# Shaping a nanobody to a winged helix regulator

A tyrosine on one of the target's helices, set among aliphatic and charged side chains, offers a binder both an aromatic face and a hydroxyl group. The target is a bacterial winged helix family transcriptional regulator, or possibly one domain of it, and the binder is a nanobody.

Target sequence: MGKVMILSFSEDEEDVCQRMLQIISESPRFEGCNVLQVEKHLSIGGMKLNLAEKNVVIHGAEVMLTNREFEILYLLAQSPGRVFSKEQIYDIVWQEPYSGDYNIVMSHIRHIREKIEDNPGKPLYCRTAN

Starting nanobody: QVQLVESGGGLVQAGGSLRLSCAASGSIFRILEMGWYRQAPGKQRELVAVISSSGRTNYADSVEGRSTISSDNAKNTVYLQLSSLKPEDTAVYYCNAIVRSEGLGGLPPLYWGQGTQVTVSS

Folding the sequences together gives this model.
Amino acid sequence: MGKVMILSFSEDEEDVCQRMLQIISESPRFEGCNVLQVEKHLSIGGMKLNLAEKNVVIHGAEVMLTNREFEILYLLAQSPGRVFSKEQIYDIVWQEPYSGDYNIVMSHIRHIREKIEDNPGKPLYCRTAN
Amino acid sequence: QVQLVESGGGLVQAGGSLRLSCAASGSIFRILEMGWYRQAPGKQRELVAVISSSGRTNYADSVEGRSTISSDNAKNTVYLQLSSLKPEDTAVYYCNAIVRSEGLGGLPPLYWGQGTQVTVSS
């Protein structure tokens, strides 16, 4: 009689997940393990992005972003330290060849900064190249 | 669900050239950007070059004029040609890709390769 087990691990339980996978790997007859990566949130400094709900918490306070604003922030958060140009942001977030005014990107950036940065003129999280 | 495999690293004499390759495989709907980064011992990982799906490129100042990034979109593969290599180019070179996915509500996750060692002897 066979059994099926489905387990869900939070980000702070990754060590438990890895220990269980190691036990399974030491059992060469066991072939029925599938691991799905469920990326539910992304944390950078005092900012936490909930990927399923597309919301942001900064220093414990929820910040409301539009869907497009969240997509841009998510892109930046995945590559800490990298400074993106507005053209790069457009190509990745709009996912189409550019056919218009890149200033739409900078308008979204300004709105994000006003919502999440302590000093929008000297951003910590939402940084772009000229 | 996406795997990146770098190749083409190795030992080369100063002044020489190398061509690095990175192939993406797995559940790929569309690659939006691929890129190369490097990390020397004791240093932070730094951008080397990126290429978008539209062919737009960007290079770090340290390699501009000595490197060319290109892609073969049919093979989901990116290449980095390095020339006039210097000992300070010694590093582990990592490929990454930003991939459009059906998951995460259309958010495009970033994937990294395991890296390939480039060593430039004087």

All structures are predictions, and every verdict on binding is computed from their interfaces rather than measured. Numbering is sequential along each chain, not by an antibody scheme. Each step mutates the nanobody and is compared with the reference, the best design so far.

## 1. N58→K + G106→P

N58 in CDR2 only grazes target Q88, as G106 in CDR3 does target Q95. The result is a large predicted loss, and the starting design remains the reference. No reliable pose emerges, so contacts cannot explain it, although proline may restrict a backbone that needs glycine's freedom.

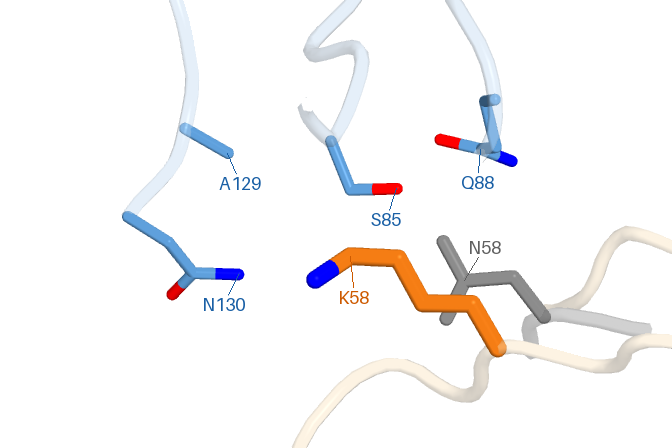
N58→K beside target S85 and Q88, with the old side chain gray, the new one orange and target residues blue. These views use one predicted model apiece and draw its polar contacts as dashes; the text follows the consensus of the predictions, so the two can differ.

## 2. S54→R + P109→T

S54 in CDR2 lies at the edge of target D91, and P109 in CDR3 brushes target Y74 and Q78. The modelled interaction gets stronger, making this the reference. R54 forms a salt bridge with target D91, packs against P97 and hydrogen-bonds to the E96 backbone, while T109 hydrogen-bonds to target Y74. Both turn marginal contacts into polar pairings, and either could account for the gain.

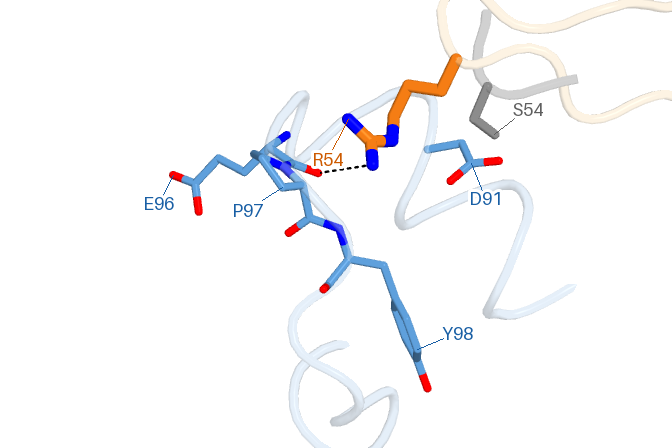
S54→R with target D91, E96 and P97.

## 3. V50→N + P108→L

V50 in CDR2 scarcely reaches target R82; P108 in CDR3 rests against target E71 and bonds through its backbone to Q78. A large predicted loss follows, and the pair is dropped. N50 stays peripheral, while L108 adds packing on target I92 and V93. That packing may not repay the loss of proline's rigidity, or of a nonpolar residue at 50.

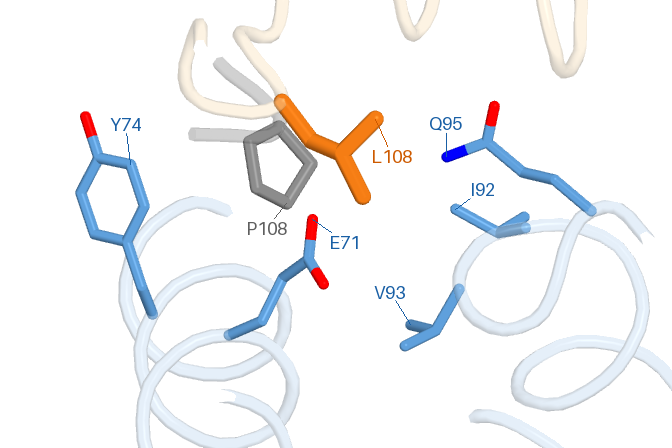
P108→L with target E71, I92 and V93.

## 4. E33→W + S52→N

E33 in CDR1 makes a salt bridge with target R82 and packs on I92, while S52 in CDR2 skims target D91. Predicted binding is essentially unchanged, so the reference stands. W33 lies against target Q88, D91 and I92, and both new residues hydrogen-bond to D91, perhaps offsetting the lost salt bridge.

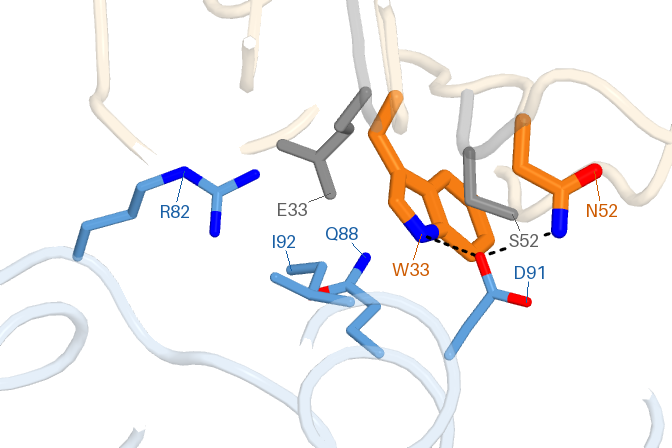
E33→W + S52→N with target R82, Q88, D91 and I92.

## 5. L107→F + P108→F

In CDR3, L107 nestles among target L51, K54, F70 and Y74, next to P108 on target E71 and Q78. The modelled interaction weakens, and neither mutation is kept. The pose shifts: F107 retains only target Y74, and F108 meets target Y74, L75 and I92 but loses the Q78 bond. Adjacent rings are probably too bulky here.

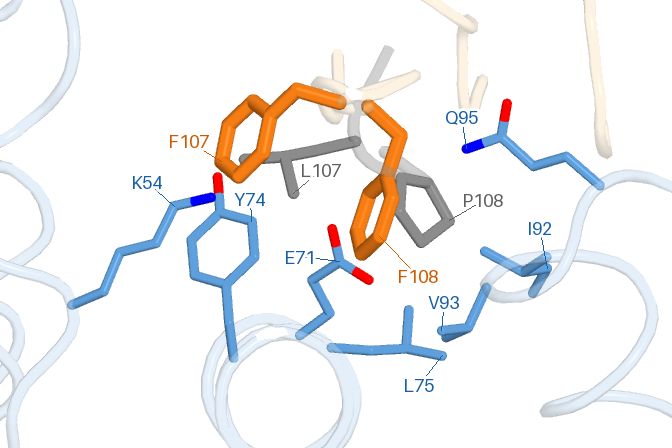
L107→F + P108→F with target K54, Y74, L75 and I92.

## 6. L32→G + T109→I

L32 in CDR1 covers target I92 and Q95, and T109 hydrogen-bonds to target Y74. The prediction hardly moves, leaving the reference in place. G32 makes almost no contact, and I109 replaces the hydrogen bond with packing on the same tyrosine. Unless their effects cancel, neither the leucine nor the hydroxyl is essential.

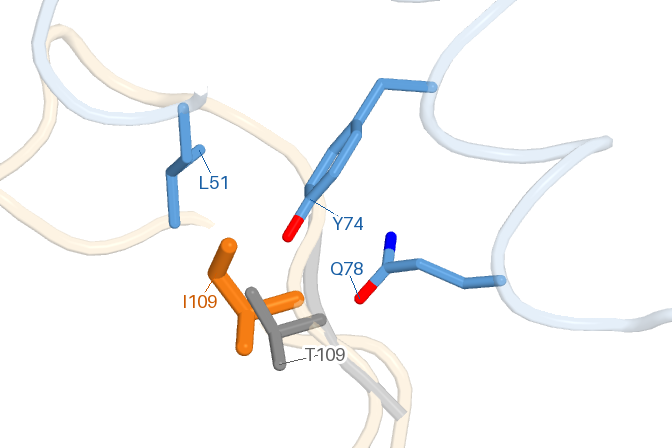
T109→I with target L51, Y74 and Q78.

## 7. G105→N + L110→M

Within CDR3, G105 is barely in contact with target K54, whereas L110 packs on target Q78 and S79 and makes a backbone bond to Q78. This step brings a predicted gain and becomes the reference. N105 hydrogen-bonds to the backbone of target L51 and A52 and leans on K54; M110 keeps leucine's contacts. The amide's grip on exposed backbone is the likelier cause, though it is not tested alone.

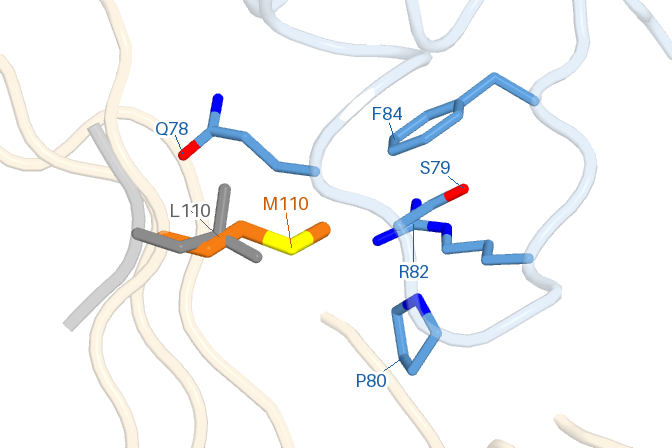
L110→M with target Q78, S79 and R82.

## 8. N105→V + L107→I

N105 holds the target backbone at L51 and A52, and L107 occupies the neighbouring patch around target F70 and Y74. The modelled interaction becomes much weaker, and both mutations are discarded. I107 keeps leucine's partners, but V105 only grazes target K54. The lost hydrogen bonds plausibly matter, as may branching close to the loop's backbone.

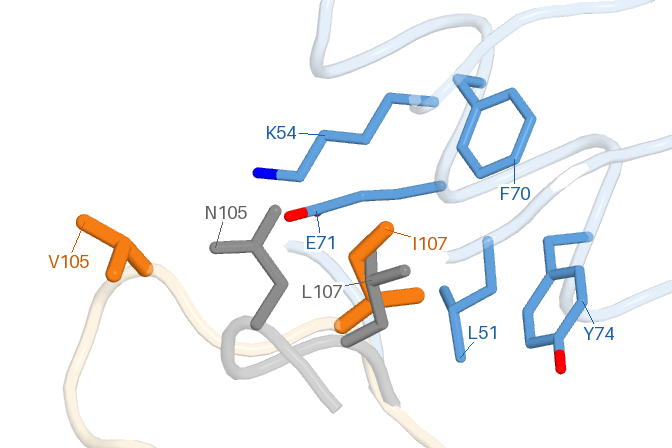
N105→V + L107→I with target L51, K54, F70 and Y74, the old binder laid onto the new pose.

## 9. T109→M + M110→F

T109 both bonds to and packs on target Y74, while M110 lies along target Q78 and S79. The pair gives a predicted loss and is set aside. M109 keeps only the packing; F110 reaches target L75, which binder I98 no longer touches. Since isoleucine appeared tolerable at 109, crowding by the ring is a reasonable suspicion.

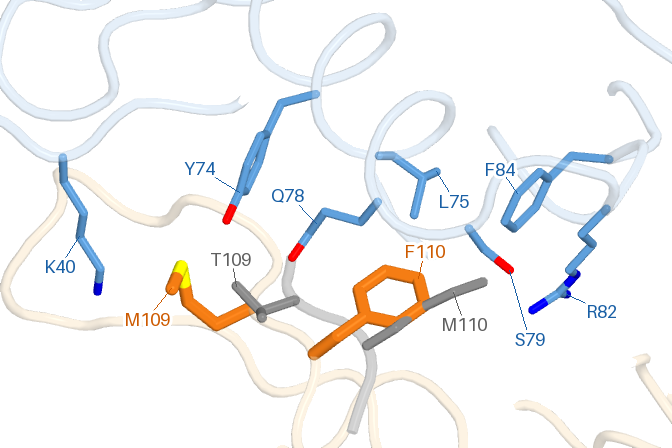
T109→M + M110→F with target Y74, L75, Q78 and S79.

## 10. R56→Y + R100→M

R56 in CDR2 pairs with target D91 and also contacts E87 and Y102. R100 in CDR3 pairs with target E71 and bonds to the V93 backbone. The modelled interaction gets weaker, so the reference keeps both arginines. Y56 and M100 hardly touch the target, suggesting that this acidic surface favors positive charge at one or both positions.

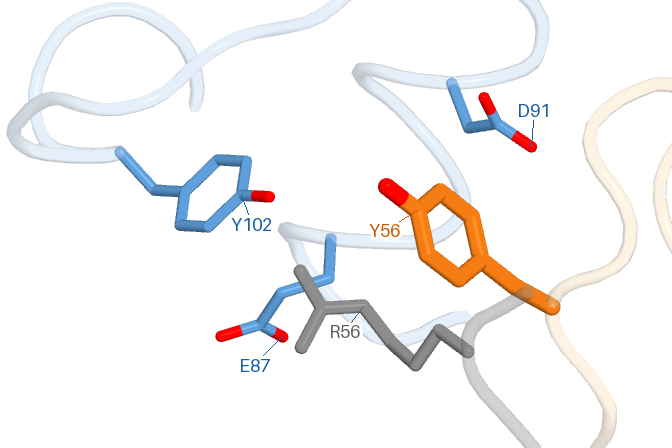
R56→Y with target E87, D91 and Y102.

## 11. N105→Y + P108→V

N105 bonds to the backbone of target L51 and A52, and P108 sits against target E71. The predicted loss is large, and the reference is retained. Y105 packs on those loop residues without bonding to them, though its backbone bonds to target K54. V108 keeps only the bond to target Q78. Losing the amide, the proline's constraint or both could be responsible.

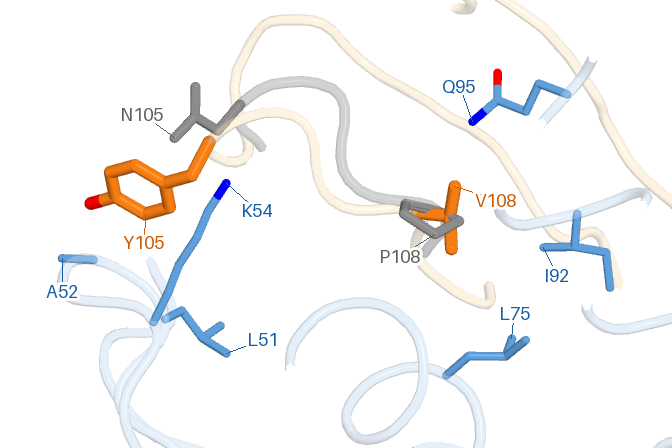
N105→Y + P108→V with target L51, A52 and K54, the old binder laid onto the new pose.

## 12. E33→W + L104→R

E33 is paired with target R82, and L104 in CDR3 packs on target K40. The outcome is a predicted loss, and the mutations go no further. W33 again bonds to target D91, while R104 leaves target K40 for Q95. Tryptophan was tolerated alongside N52 in step 4, so an arginine repelled by the lysine may be the cause, but the differing partners leave this open.

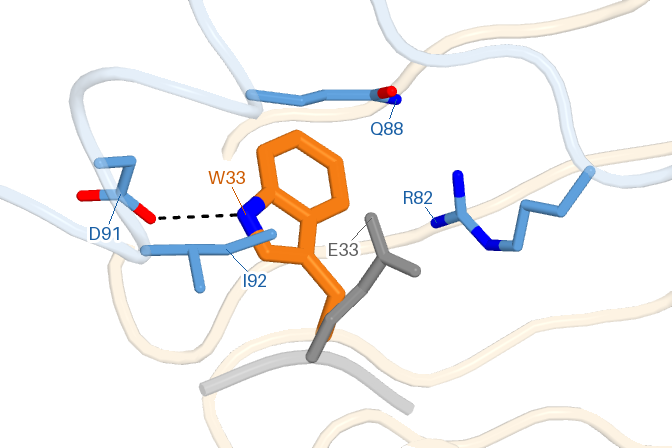
E33→W with target R82, Q88, D91 and I92.

## 13. V50→I + L107→D

V50 now packs on target R82, and L107 sits among target L51, K54, F70 and Y74. The modelled interaction weakens sharply, and the pair is rejected. I50 makes only glancing contact. D107 gains a salt bridge with target K54 but loses L51 and approaches the like-charged E71, probably a poor trade in a largely nonpolar patch.

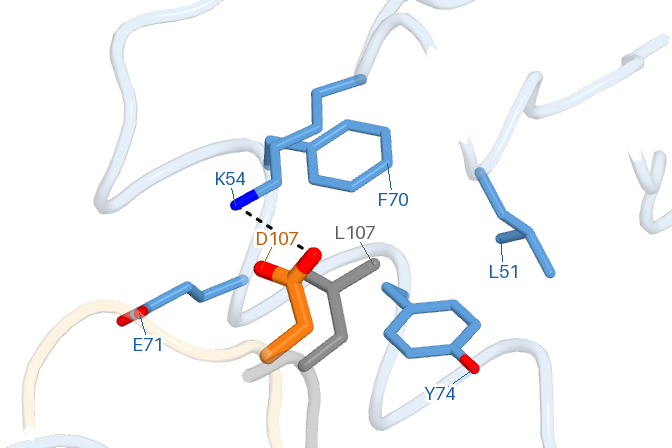
L107→D with target L51, K54, F70, E71 and Y74.

## 14. L32→N + L104→M

L32 touches target I92 and Q95, and L104 rests on target K40. A predicted gain makes this design the reference. N32 keeps only target I92, and M104 stays on target K40. These contacts do not explain the gain, though nearby binder R100 now packs on target Q95 and shifts its hydrogen bond from the V93 backbone to that of I92.

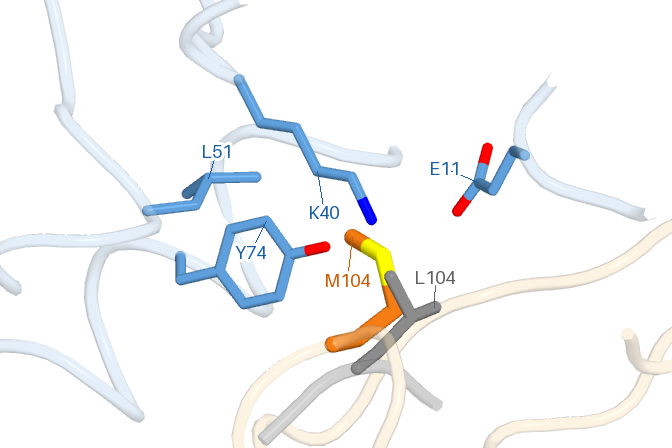
L104→M with target E11, K40 and L51.

## 15. S52→R + L107→T

S52 now lies against target D91, and L107 still spans target L51, K54, F70 and Y74. This produces a large predicted loss and is not carried forward. R52 forms salt bridges with target E87 and D91, but binder R56 loses its bonds to target D91 and Y102. T107 reaches only target L51 and Y74. An underfilled patch and competing arginines may both contribute.

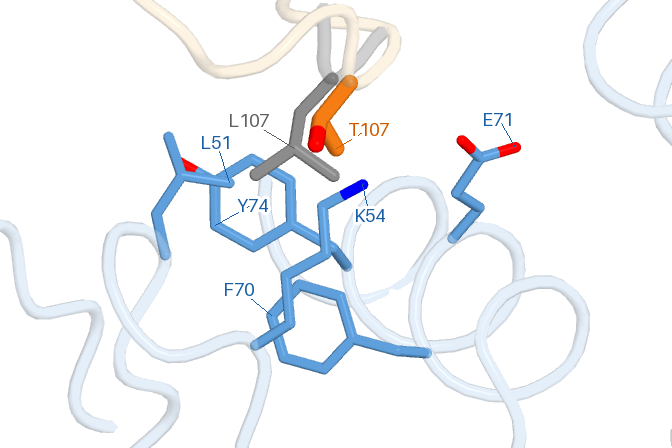
L107→T with target L51, K54, F70 and Y74.

## 16. R56→S + G103→P

R56 engages target E87, D91 and Y102, while G103 in CDR3 bonds through its backbone to target K40. The modelled interaction stays about level, and the reference is unchanged. P103 preserves the backbone bond, whereas S56 has no stable partner. Unless proline compensates, R56 is dispensable, which would point to R100 or the introduced tyrosine in step 10.

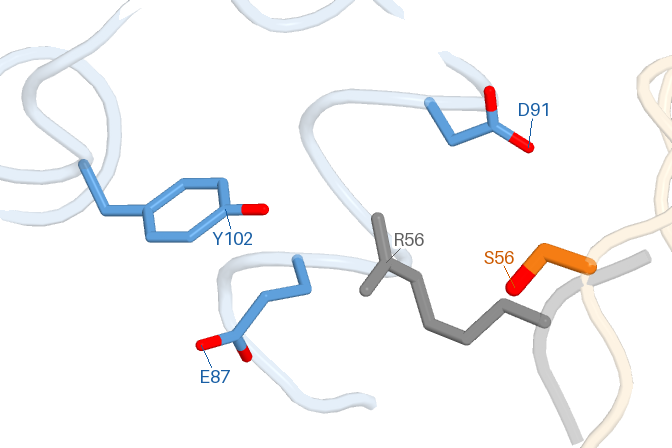
R56→S with target E87, D91 and Y102.

## What the predictions favor

The best design is that of step 14, carrying L32→N + S54→R + L104→M + G105→N + P109→T + L110→M. It shows a large predicted gain over the start, with a confidently modelled interface.

Final nanobody: QVQLVESGGGLVQAGGSLRLSCAASGSIFRINEMGWYRQAPGKQRELVAVISSRGRTNYADSVEGRSTISSDNAKNTVYLQLSSLKPEDTAVYYCNAIVRSEGMNGLPTMYWGQGTQVTVSS

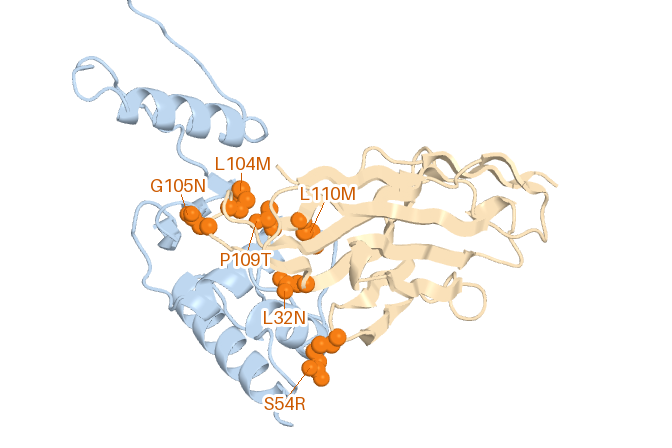
The final complex, with the target pale blue, the binder pale orange and side chains that differ from the start as orange spheres.

Because mutations come in pairs, single-position preferences are inferences. The predictions favor a CDR3 with leucine at 107 against target L51, K54, F70 and Y74, proline at 108, and asparagine at 105 to bond with the target backbone. Flexible nonpolar side chains suit binder positions 104 and 110, and threonine at 109 pairs with target Y74, although isoleucine seems acceptable.

Around this core, they favor complementary charges: binder R54 with target D91, R100 with target E71 and, less strictly, E33 with target R82. Binder positions 32 and 56 appear more forgiving.

The changes to avoid are those that accompany predicted losses: replacing binder N105, L107 or P108, placing proline at 106 together with lysine at 58, adding aromatic bulk to CDR3, or putting like charges beside target K40 or E71.